A methionine near the N-terminus of the target, an SMI1/KNR4 family protein from Bacillus (possibly a single domain), offers a flexible, hydrophobic side chain on a largely helical surface. The binder is a nanobody. Every structure and binding effect described here is a computed prediction, not a measurement.

Target sequence: MLVEDMILNYFRKYQDEDSVIYGTLTDEEVSYIERELNVKLPDSYKWYIKQFGTGGILGIWIEGGSPGEIEESTVIETTRTFQEQGLPDGYVVIVNHGPYLMVLDTNQMKDGECPVLNWSPYEDNTIYAKDHFFEYLLCEIIEGIDSFAE

Starting nanobody: EVQLVESGGGLVQPGGSLRLSCAASGRIPRNGLMGWYRQAPGKGRELVAGIIISGGITGYADSVKGRFTISRDNAKNTLYLQMNSLRPEDTAVYYCAFQDEVRAVLTVESFDYWGQGTLVTVSS

Predicted starting complex, target first:
């Protein structure tokens, strides 16, 4: 896929000694995460965690899988932590910014994809961020590049 | 408003090469994507190559990987498609297209600006 190819090329170009990337997951490890969270994950996010597990480039940290230690997966632990604080069923926490989270809303799955929302345990409004995980990821990469180049 | 004008199409034999150009006028944001689409007779438009302005990151459809190269001259605001090892199935009208913010679903409807197209015919 062209967008997947672009993401791989971004990683090849910008990965450095400060990047944290846990490594690849197997299909069984991805399935484990879906079962533990009781959700169907979007194809884009599954592709990402299959490639990289947890982490990213340019200071990006995407919660995901822990290869070889899948029960300790960051996406499972973080999602469960916030479920205790009112995170709705079907929301999966992929980024923890502190005051707010970026989440996948798997209740809105269409054609194997779902939106990324901005959610906070401290406020009553949820804000759409992107309609697709790859749009979210590419925007974060581009902003990381622009902030560094400035 | 961005205007896009393609050139460089023509008739070429199988195994030959062509270079398409797309001159862009107007403002091109750094978070935008420029791309080449093609439409073969009786078929829908398909994206063959794209470049995201920020970082100059390229991507290719599997059908053209290794044969086509997309590039951009920032100073001239011009997009290029170098097409090598051309095949009869590459025969199409080639369109330059631009979206001012990258979208993960790259459908025809997601592009904000289009050129008029340039015809490439690959025939013996």
């Amino acid at each position: 896929m062209l967008v997947e190819d672009m993401i791989l090329n971004y990683f090849r170009k910008y990965q450095d000694e400060d990047s944290v990337i846990y490594g690849t997951l197997t299909d069984e490890e991805v399935s484990y995460i879906e079962r533990e969270l009781n959700v169907k994950l979007p194809d884009s996010y599954k592709w990402y965690i299959k490639q990289f597990g947890t982490g990213g480039i340019l200071g990006i940290w995407i919660e995901g899988g822990s290869p070889g230690e899948i029960e300790e997966s960051t996406v499972i632990e973080t999602t469960r932590t916030f479920q205790e604080q009112g995170l709705p069923d079907g929301y999966v926490v992929i980024v923890n910014h502190g005051p707010y989270l970026m989440v996948l809303d798997t209740n809105q799955m269409k054609d194997g994809e779902c939106p990324v929302l901005n959610w906070s345990p401290y406020e009553d409004n949820t804000i759409y961020a992107k309609d697709h995980f790859f749009e979210y990821l590419l925007c974060e990469i581009i902003e990381g590049i622009d902030s560094f180049a400035e | 408003e961005v205007q896009l004008v393609e050139s460089g199409g023509g008739l070429v034999q199988p195994g030959g090469s062509l270079r398409l150009s797309c001159a862009a006028s107007g403002r091109i944001p750094r978070n935008g994507l420029m791309g080449w689409y093609r439409q073969a007779p009786g078929k829908g438009r398909e994206l063959v190559a794209g470049i995201i302005i920020s970082g100059g990151i390229t991507g290719y459809a599997d059908s053209v990987k290794g044969r086509f190269t997309i590039s951009r001259d920032n100073a001239k605001n011009t997009l290029y498609l170098q097409m090598n090892s051309l095949r009869p199935e590459d025969t199409a009208v080639y369109y330059c297209a631009f979206q001012d913010e990258v979208r993960a679903v790259l459908t025809v409807e997601s592009f904000d600006y289009w050129g008029q197209g340039t015809l490439v015919t690959v025939s013996s």

Numbering is sequential along each chain, without an antibody numbering scheme. Initially, the target's methionine, M6, meets binder L33 in CDR1 and I52 and I57 in CDR2. Each mutant is compared with the reference, the best design so far, and all mutations are in the binder.

## Mutant 1: N31->S

N31 in CDR1 only grazes target I142. Replacing it with serine is predicted to be helpful, and this mutant becomes the reference. S31 makes the same faint contact, so the interface offers no clear explanation.

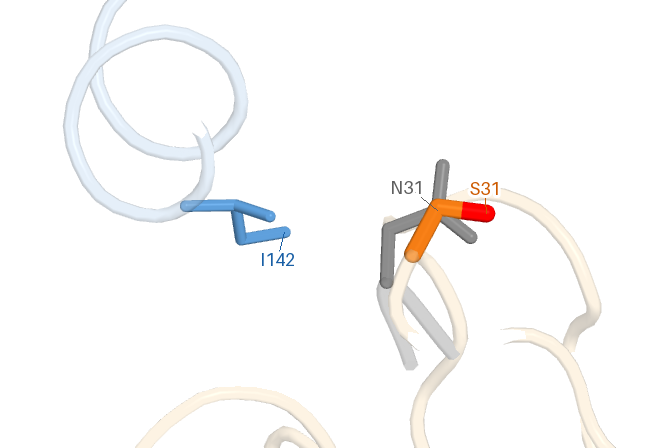
N31->S beside target I142, with the old side chain gray, the new one orange and target residues blue. Dashes in these pictures mark polar contacts in a single prediction; the text counts only contacts that most of the models share.

## Mutant 2: I52->L/G55->V/G59->L

In CDR2, I52 lies against target M6 and I142, the G55 backbone hydrogen-bonds to K13, and G59 skims L2, D5, M6 and N9. The triple mutant is far less likely to bind, by the model, and is discarded. It cannot be placed reliably on the target. Enlarging closely fitted glycines may cause crowding, though no single mutation can be blamed.

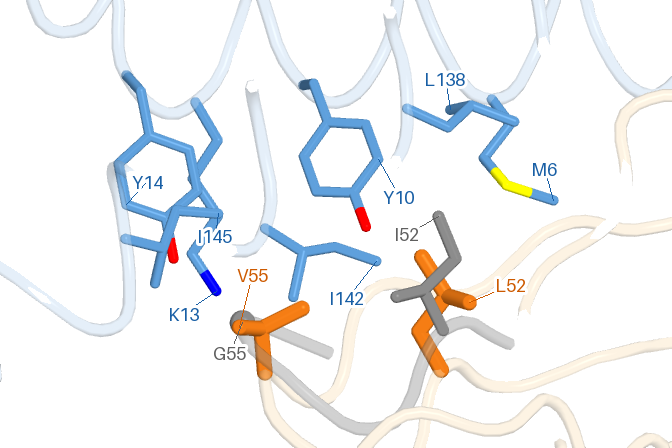
G55->V and I52->L near target M6, K13 and I142.

## Mutant 3: R30->Y/L33->D/T58->I

In CDR1, R30 forms a salt bridge with target D146 and L33 rests against M6; in CDR2, the T58 backbone hydrogen-bonds to N9. Together the mutations are predicted to be highly deleterious, and the reference stands. The binding geometry becomes uncertain. Losing the positive charge and putting a carboxylate beside methionine are both plausible causes.

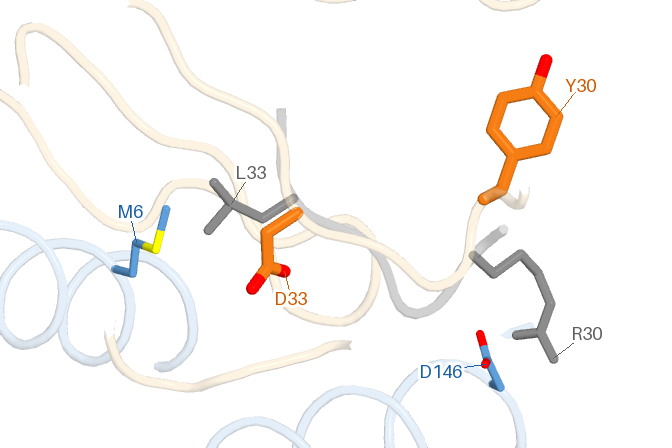
R30->Y and L33->D, laid onto the earlier design's pose, with target M6 and D146.

## Mutant 4: G32->S

G32 in CDR1 has no lasting contact with the target. Serine here is predicted to be neutral and is not adopted. It too stays clear of the target, suggesting room for a small side chain but nothing to gain.

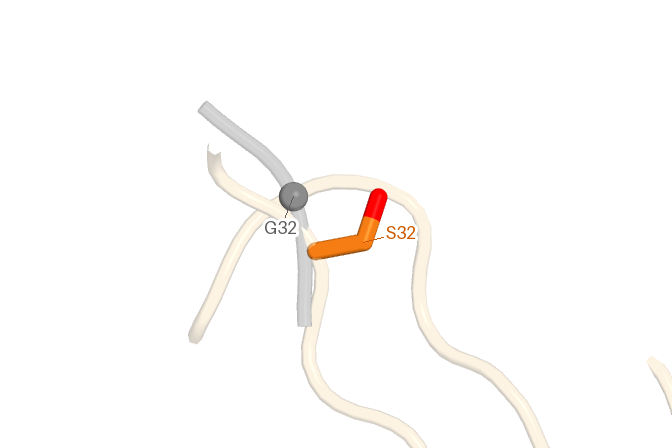
G32->S, with no target residue close enough to draw.

## Mutant 5: I57->L

I57 in CDR2 nestles among target M6, N9, Y10 and K13. The mutation is expected to reduce affinity, so isoleucine stays. L57 keeps N9 and Y10 but leaves M6 and K13, while binder S54 loses I142. Leucine branches farther from the backbone than isoleucine and probably fits this surface less well.

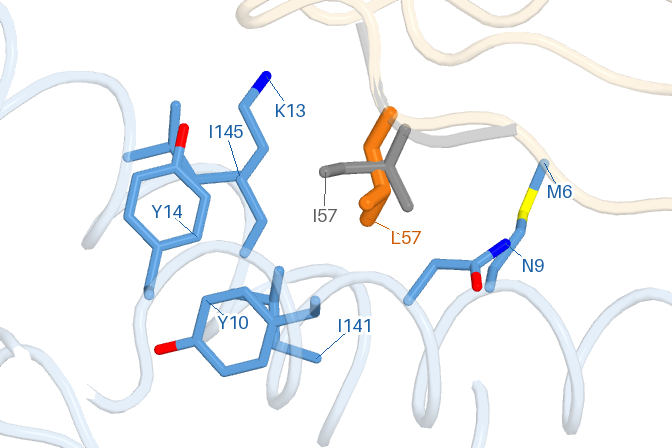
I57->L among target M6, N9, Y10 and K13.

## Mutant 6: D100->Y

D100 in CDR3 does not consistently touch the target. The tyrosine mutant is superior by the score and becomes the reference. Y100 makes no stable contact either, and binder A104 loses target F134, so contacts do not explain the gain. Removing a negative charge may suit this acidic target, or tyrosine may support the loop.

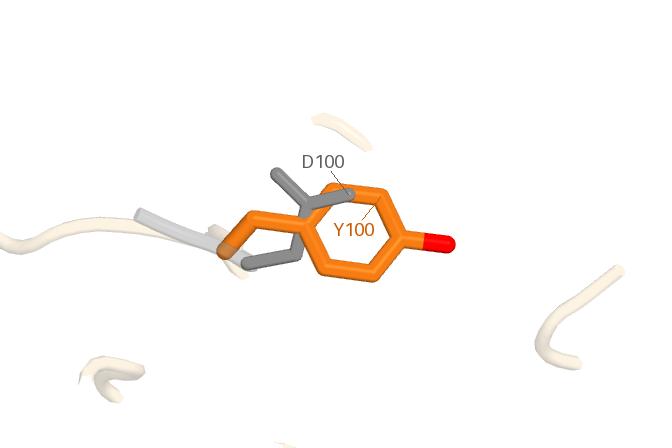
D100->Y, with no target residue within drawing range.

## Mutant 7: S54->V

S54 in CDR2 touches target I142 and hydrogen-bonds through its backbone to Y10. Valine is predicted to be harmful and is rejected. V54 keeps both interactions and adds I145 and D146, and binder A104 regains F134. However, binder E101 loses a salt bridge to K130 and V102 leaves L138. A nonpolar group may be unwelcome beside the D146 carboxylate.

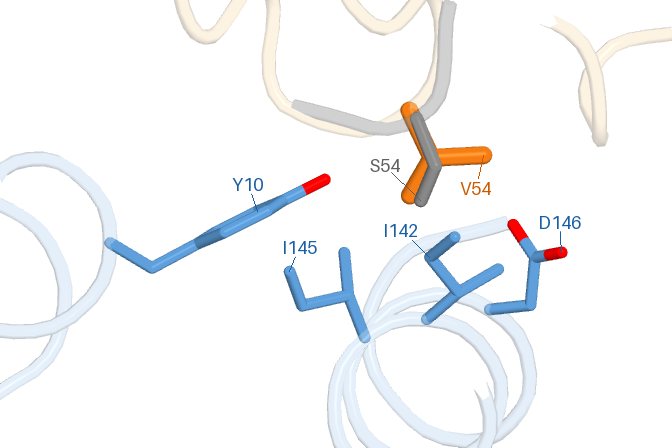
S54->V with target Y10, I142, I145 and D146.

## Mutant 8: I57->L

In the reference containing Y100, I57 still contacts target M6, N9, Y10 and K13. This time leucine is predicted to be strongly deleterious, and it is dropped. L57 holds M6, N9 and Y10 but again misses K13, suggesting a poorer fit.

CDR2 also shifts: I52 trades Y10 for I142, S54 leaves both to hydrogen-bond with D146, and the backbone of framework Y60 bonds to target D5.

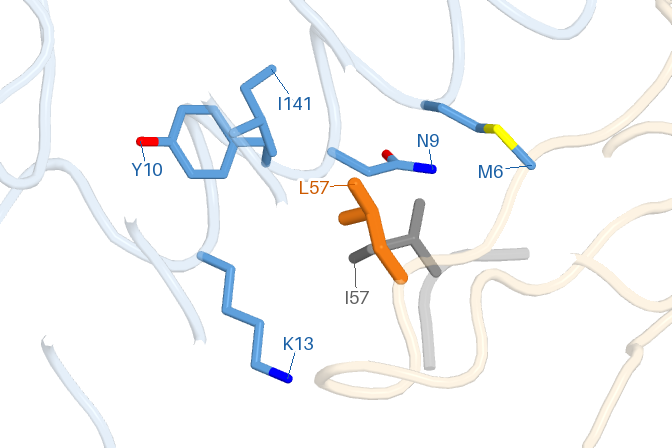
I57->L beside target M6, N9, Y10 and K13.

## Mutant 9: S31->D/S54->G/E101->G

S31 brushes target I142, S54 contacts Y10 and I142, and E101 in CDR3 pairs with K130. The combination is inferior by the score and is not kept. D31 and G101 are out of contact, and G54 only skims I142. Binder G55 also loses its bond to K13, and I57 trades N9 for I145. Lost polar interactions may be responsible, but their effects cannot be separated.

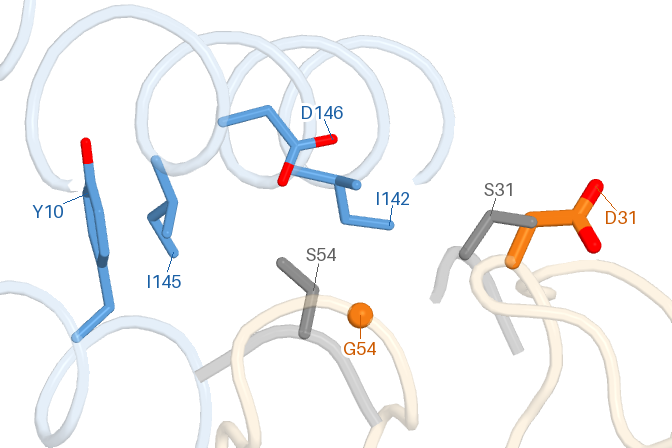
S54->G and S31->D near target Y10, I142 and D146.

## Mutant 10: Q99->G

Q99, at the base of CDR3, makes no persistent target contact. Glycine is expected to reduce affinity sharply, so Q99 remains. G99 is also out of contact, but binder L33 leaves M6, and the salt bridges from E101 to target K130 and R103 to target E135 disappear. Glutamine probably braces the loops from within.

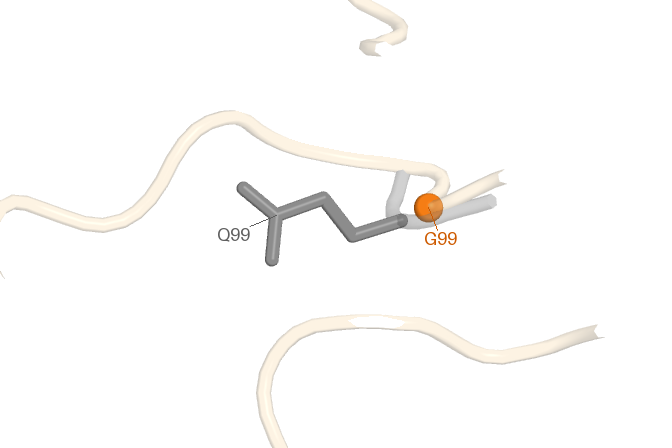
Q99->G, with no target residue near enough to show.

## Mutant 11: G55->A

The G55 backbone in CDR2 hydrogen-bonds to target K13. With alanine, the nanobody is much less likely to bind, by the model, and the reference is unchanged. A55 bonds to Y14 instead and touches I145, while binder I52 and S54 both leave Y10. The methyl group may crowd I145, or the turn may need backbone angles that favor glycine.

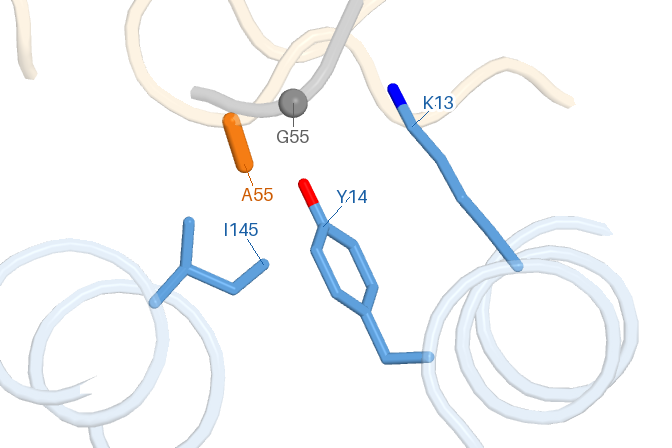
G55->A with target K13, Y14 and I145.

## Mutant 12: G50->S

G50, at the start of CDR2, lightly touches target M6. Serine is predicted to be very harmful and is not retained. S50 grazes M1 and M6, but in CDR3, L106 loses target V3 and R103 its salt bridge to E135. Even a small side chain may disturb how CDR3 settles.

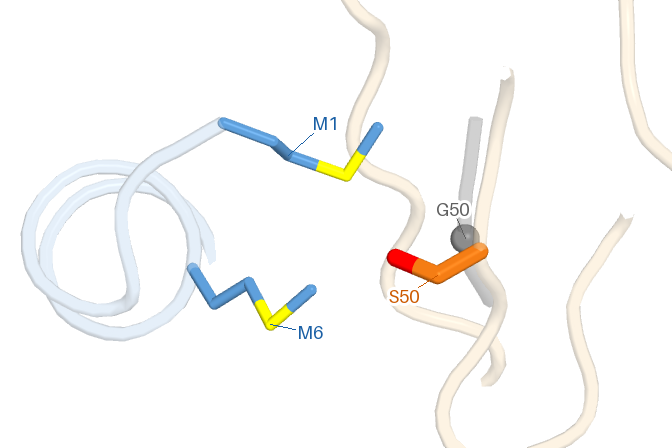
G50->S near target M1 and M6.

## Mutant 13: G50->I

The same glycine, at the fringe of target M6, now becomes a large hydrophobic residue. This mutant is far inferior by the score, and G50 stays. I50 contacts L2 and M6, but binder L33 loses M6 and L106 again loses V3. Since polar and nonpolar replacements both displace L106, space is the likely constraint.

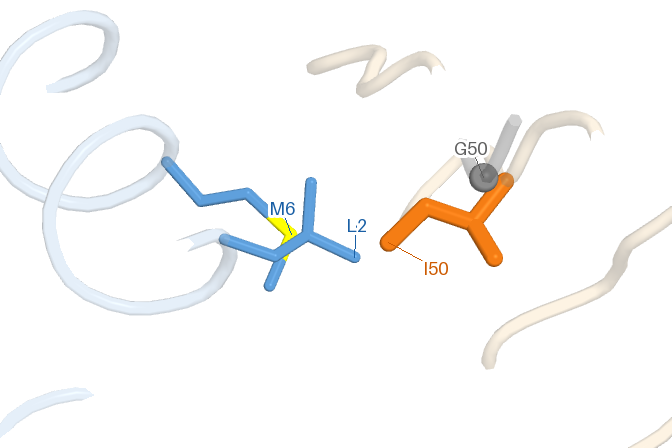
G50->I with target L2 and M6.

## Mutant 14: R103->Y

R103 in CDR3 forms a salt bridge with target E135. The model predicts tyrosine to be deleterious, so arginine is kept. Y103 hardly reaches E135, and CDR2 shifts as in mutant 8. Losing a positive charge beside the glutamate is a likely cause.

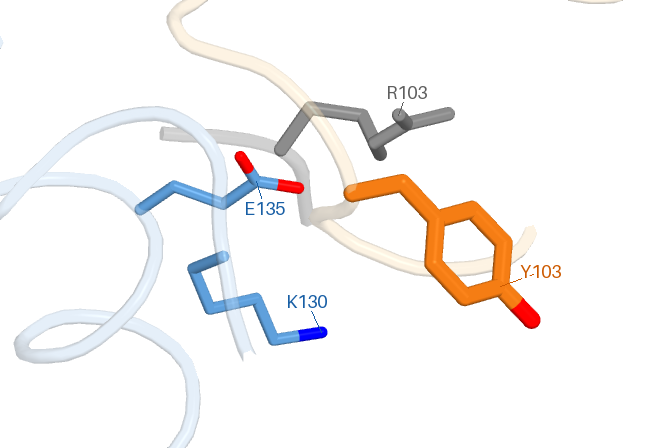
R103->Y with target K130 and E135, the old binder laid onto the new pose.

## Mutant 15: P29->S/A104->G/T107->G

P29 in CDR1 and T107 in CDR3 have no regular target contacts. A104 in CDR3 touches H132 and E135, with a backbone hydrogen bond to the latter. The combination is predicted to be beneficial and becomes the reference.

G104 keeps only the hydrogen bond, while S29 and G107 remain out of contact. CDR2 shifts as in mutants 8 and 14, so that shift alone cannot explain the gain. The glycines may let CDR3 seat better, but no mutation can be credited individually.

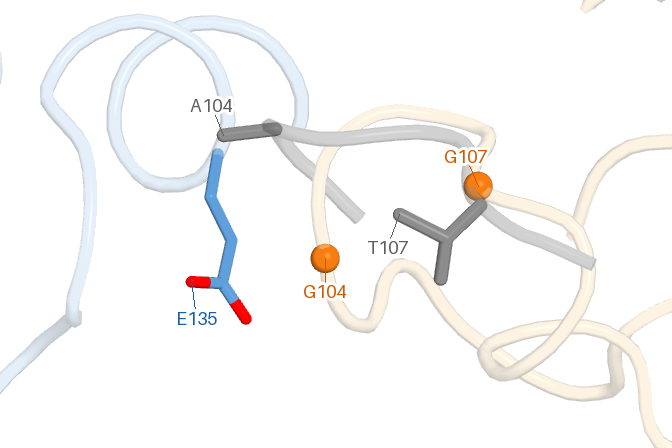
A104->G and T107->G with target E135, the old binder laid onto the new pose.

## Mutant 16: I57->L

In the new reference, I57 again spans target M6, N9, Y10 and K13. Leucine is expected to reduce affinity and is set aside. L57 retains only N9 and Y10. In CDR3, V102 gains target I142, L106 trades M6 for L138, and V105 loses E135. The K13 contact is lost in every background tried, pointing to isoleucine's shape as the advantage.

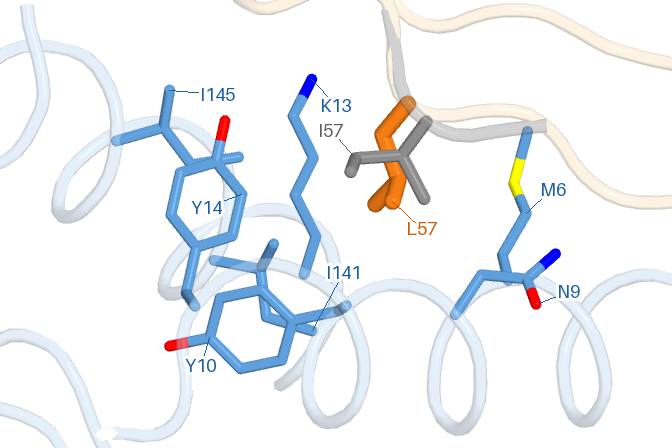
I57->L facing target M6, N9, Y10 and K13.

## Mutant 17: G55->A

G55 still hydrogen-bonds to target K13 in this reference. Alanine is predicted to be severely harmful, and glycine remains. A55 preserves the bond and again touches I145; binder V102 gains I142, but S54 loses D146 and V105 loses E135. Crowding or backbone strain therefore fits both alanine mutants better than loss of the K13 bond does.

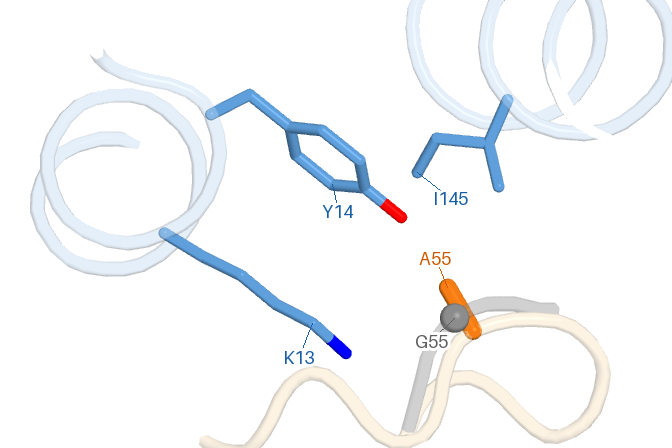
G55->A beside target K13, Y14 and I145.

## Mutant 18: I57->Y/T58->R/R103->H

I57 sits among target M6, N9, Y10 and K13, the T58 backbone bonds to N9, and R103 now only brushes E135. The mutant is far less likely to bind, by the model, and is rejected. No dependable binding arrangement emerges. Tyrosine may be too bulky for position 57, though the other mutations could contribute.

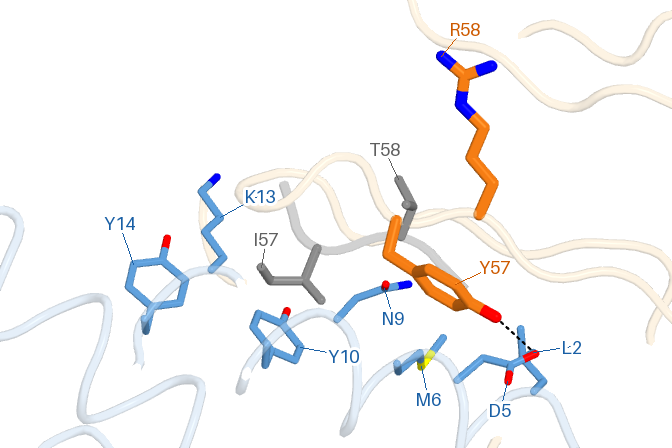
I57->Y and T58->R near target M6, N9, Y10 and K13.

## What the target wants

The best design is mutant 15, carrying P29->S/N31->S/D100->Y/A104->G/T107->G. It is far superior to the start by the score, and its interface is predicted with confidence.

Final nanobody: EVQLVESGGGLVQPGGSLRLSCAASGRISRSGLMGWYRQAPGKGRELVAGIIISGGITGYADSVKGRFTISRDNAKNTLYLQMNSLRPEDTAVYYCAFQYEVRGVLGVESFDYWGQGTLVTVSS

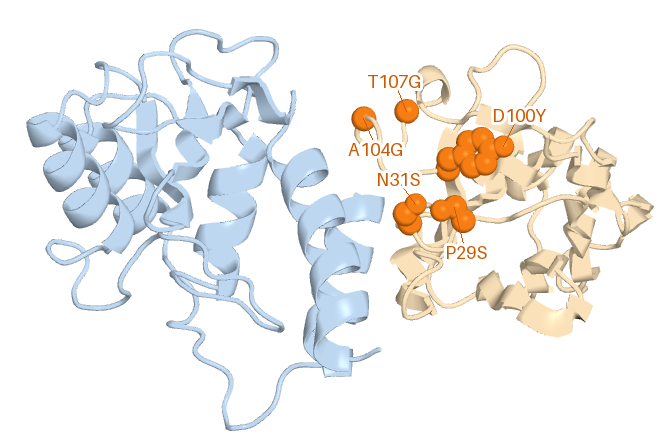
The final complex, with the target pale blue, the binder pale orange and side chains that differ from the start as orange spheres.

The predictions favor aliphatic side chains around target M6, supplied by binder L33, I52, I57 and L106, with isoleucine preferred to leucine at 57. Framework L47 covers target L2. In CDR3, V102 meets E135, L138 and C139, while V105 meets V3, H132, F134 and E135.

Polar contacts surround this core. Binder R30 and K65 supply positive charges for target D146 and D5, and the small, polar S54 hydrogen-bonds to D146. The backbones of binder G55, T58, Y60 and G104 bond to target K13, N9, D5 and E135, respectively.

The predictions argue against side chains at G50 or G55, valine at 54, tyrosine at 103 and glycine in place of Q99. They favor keeping the hydrophobic core intact and tuning loop positions with little direct contact, as with S31 and Y100.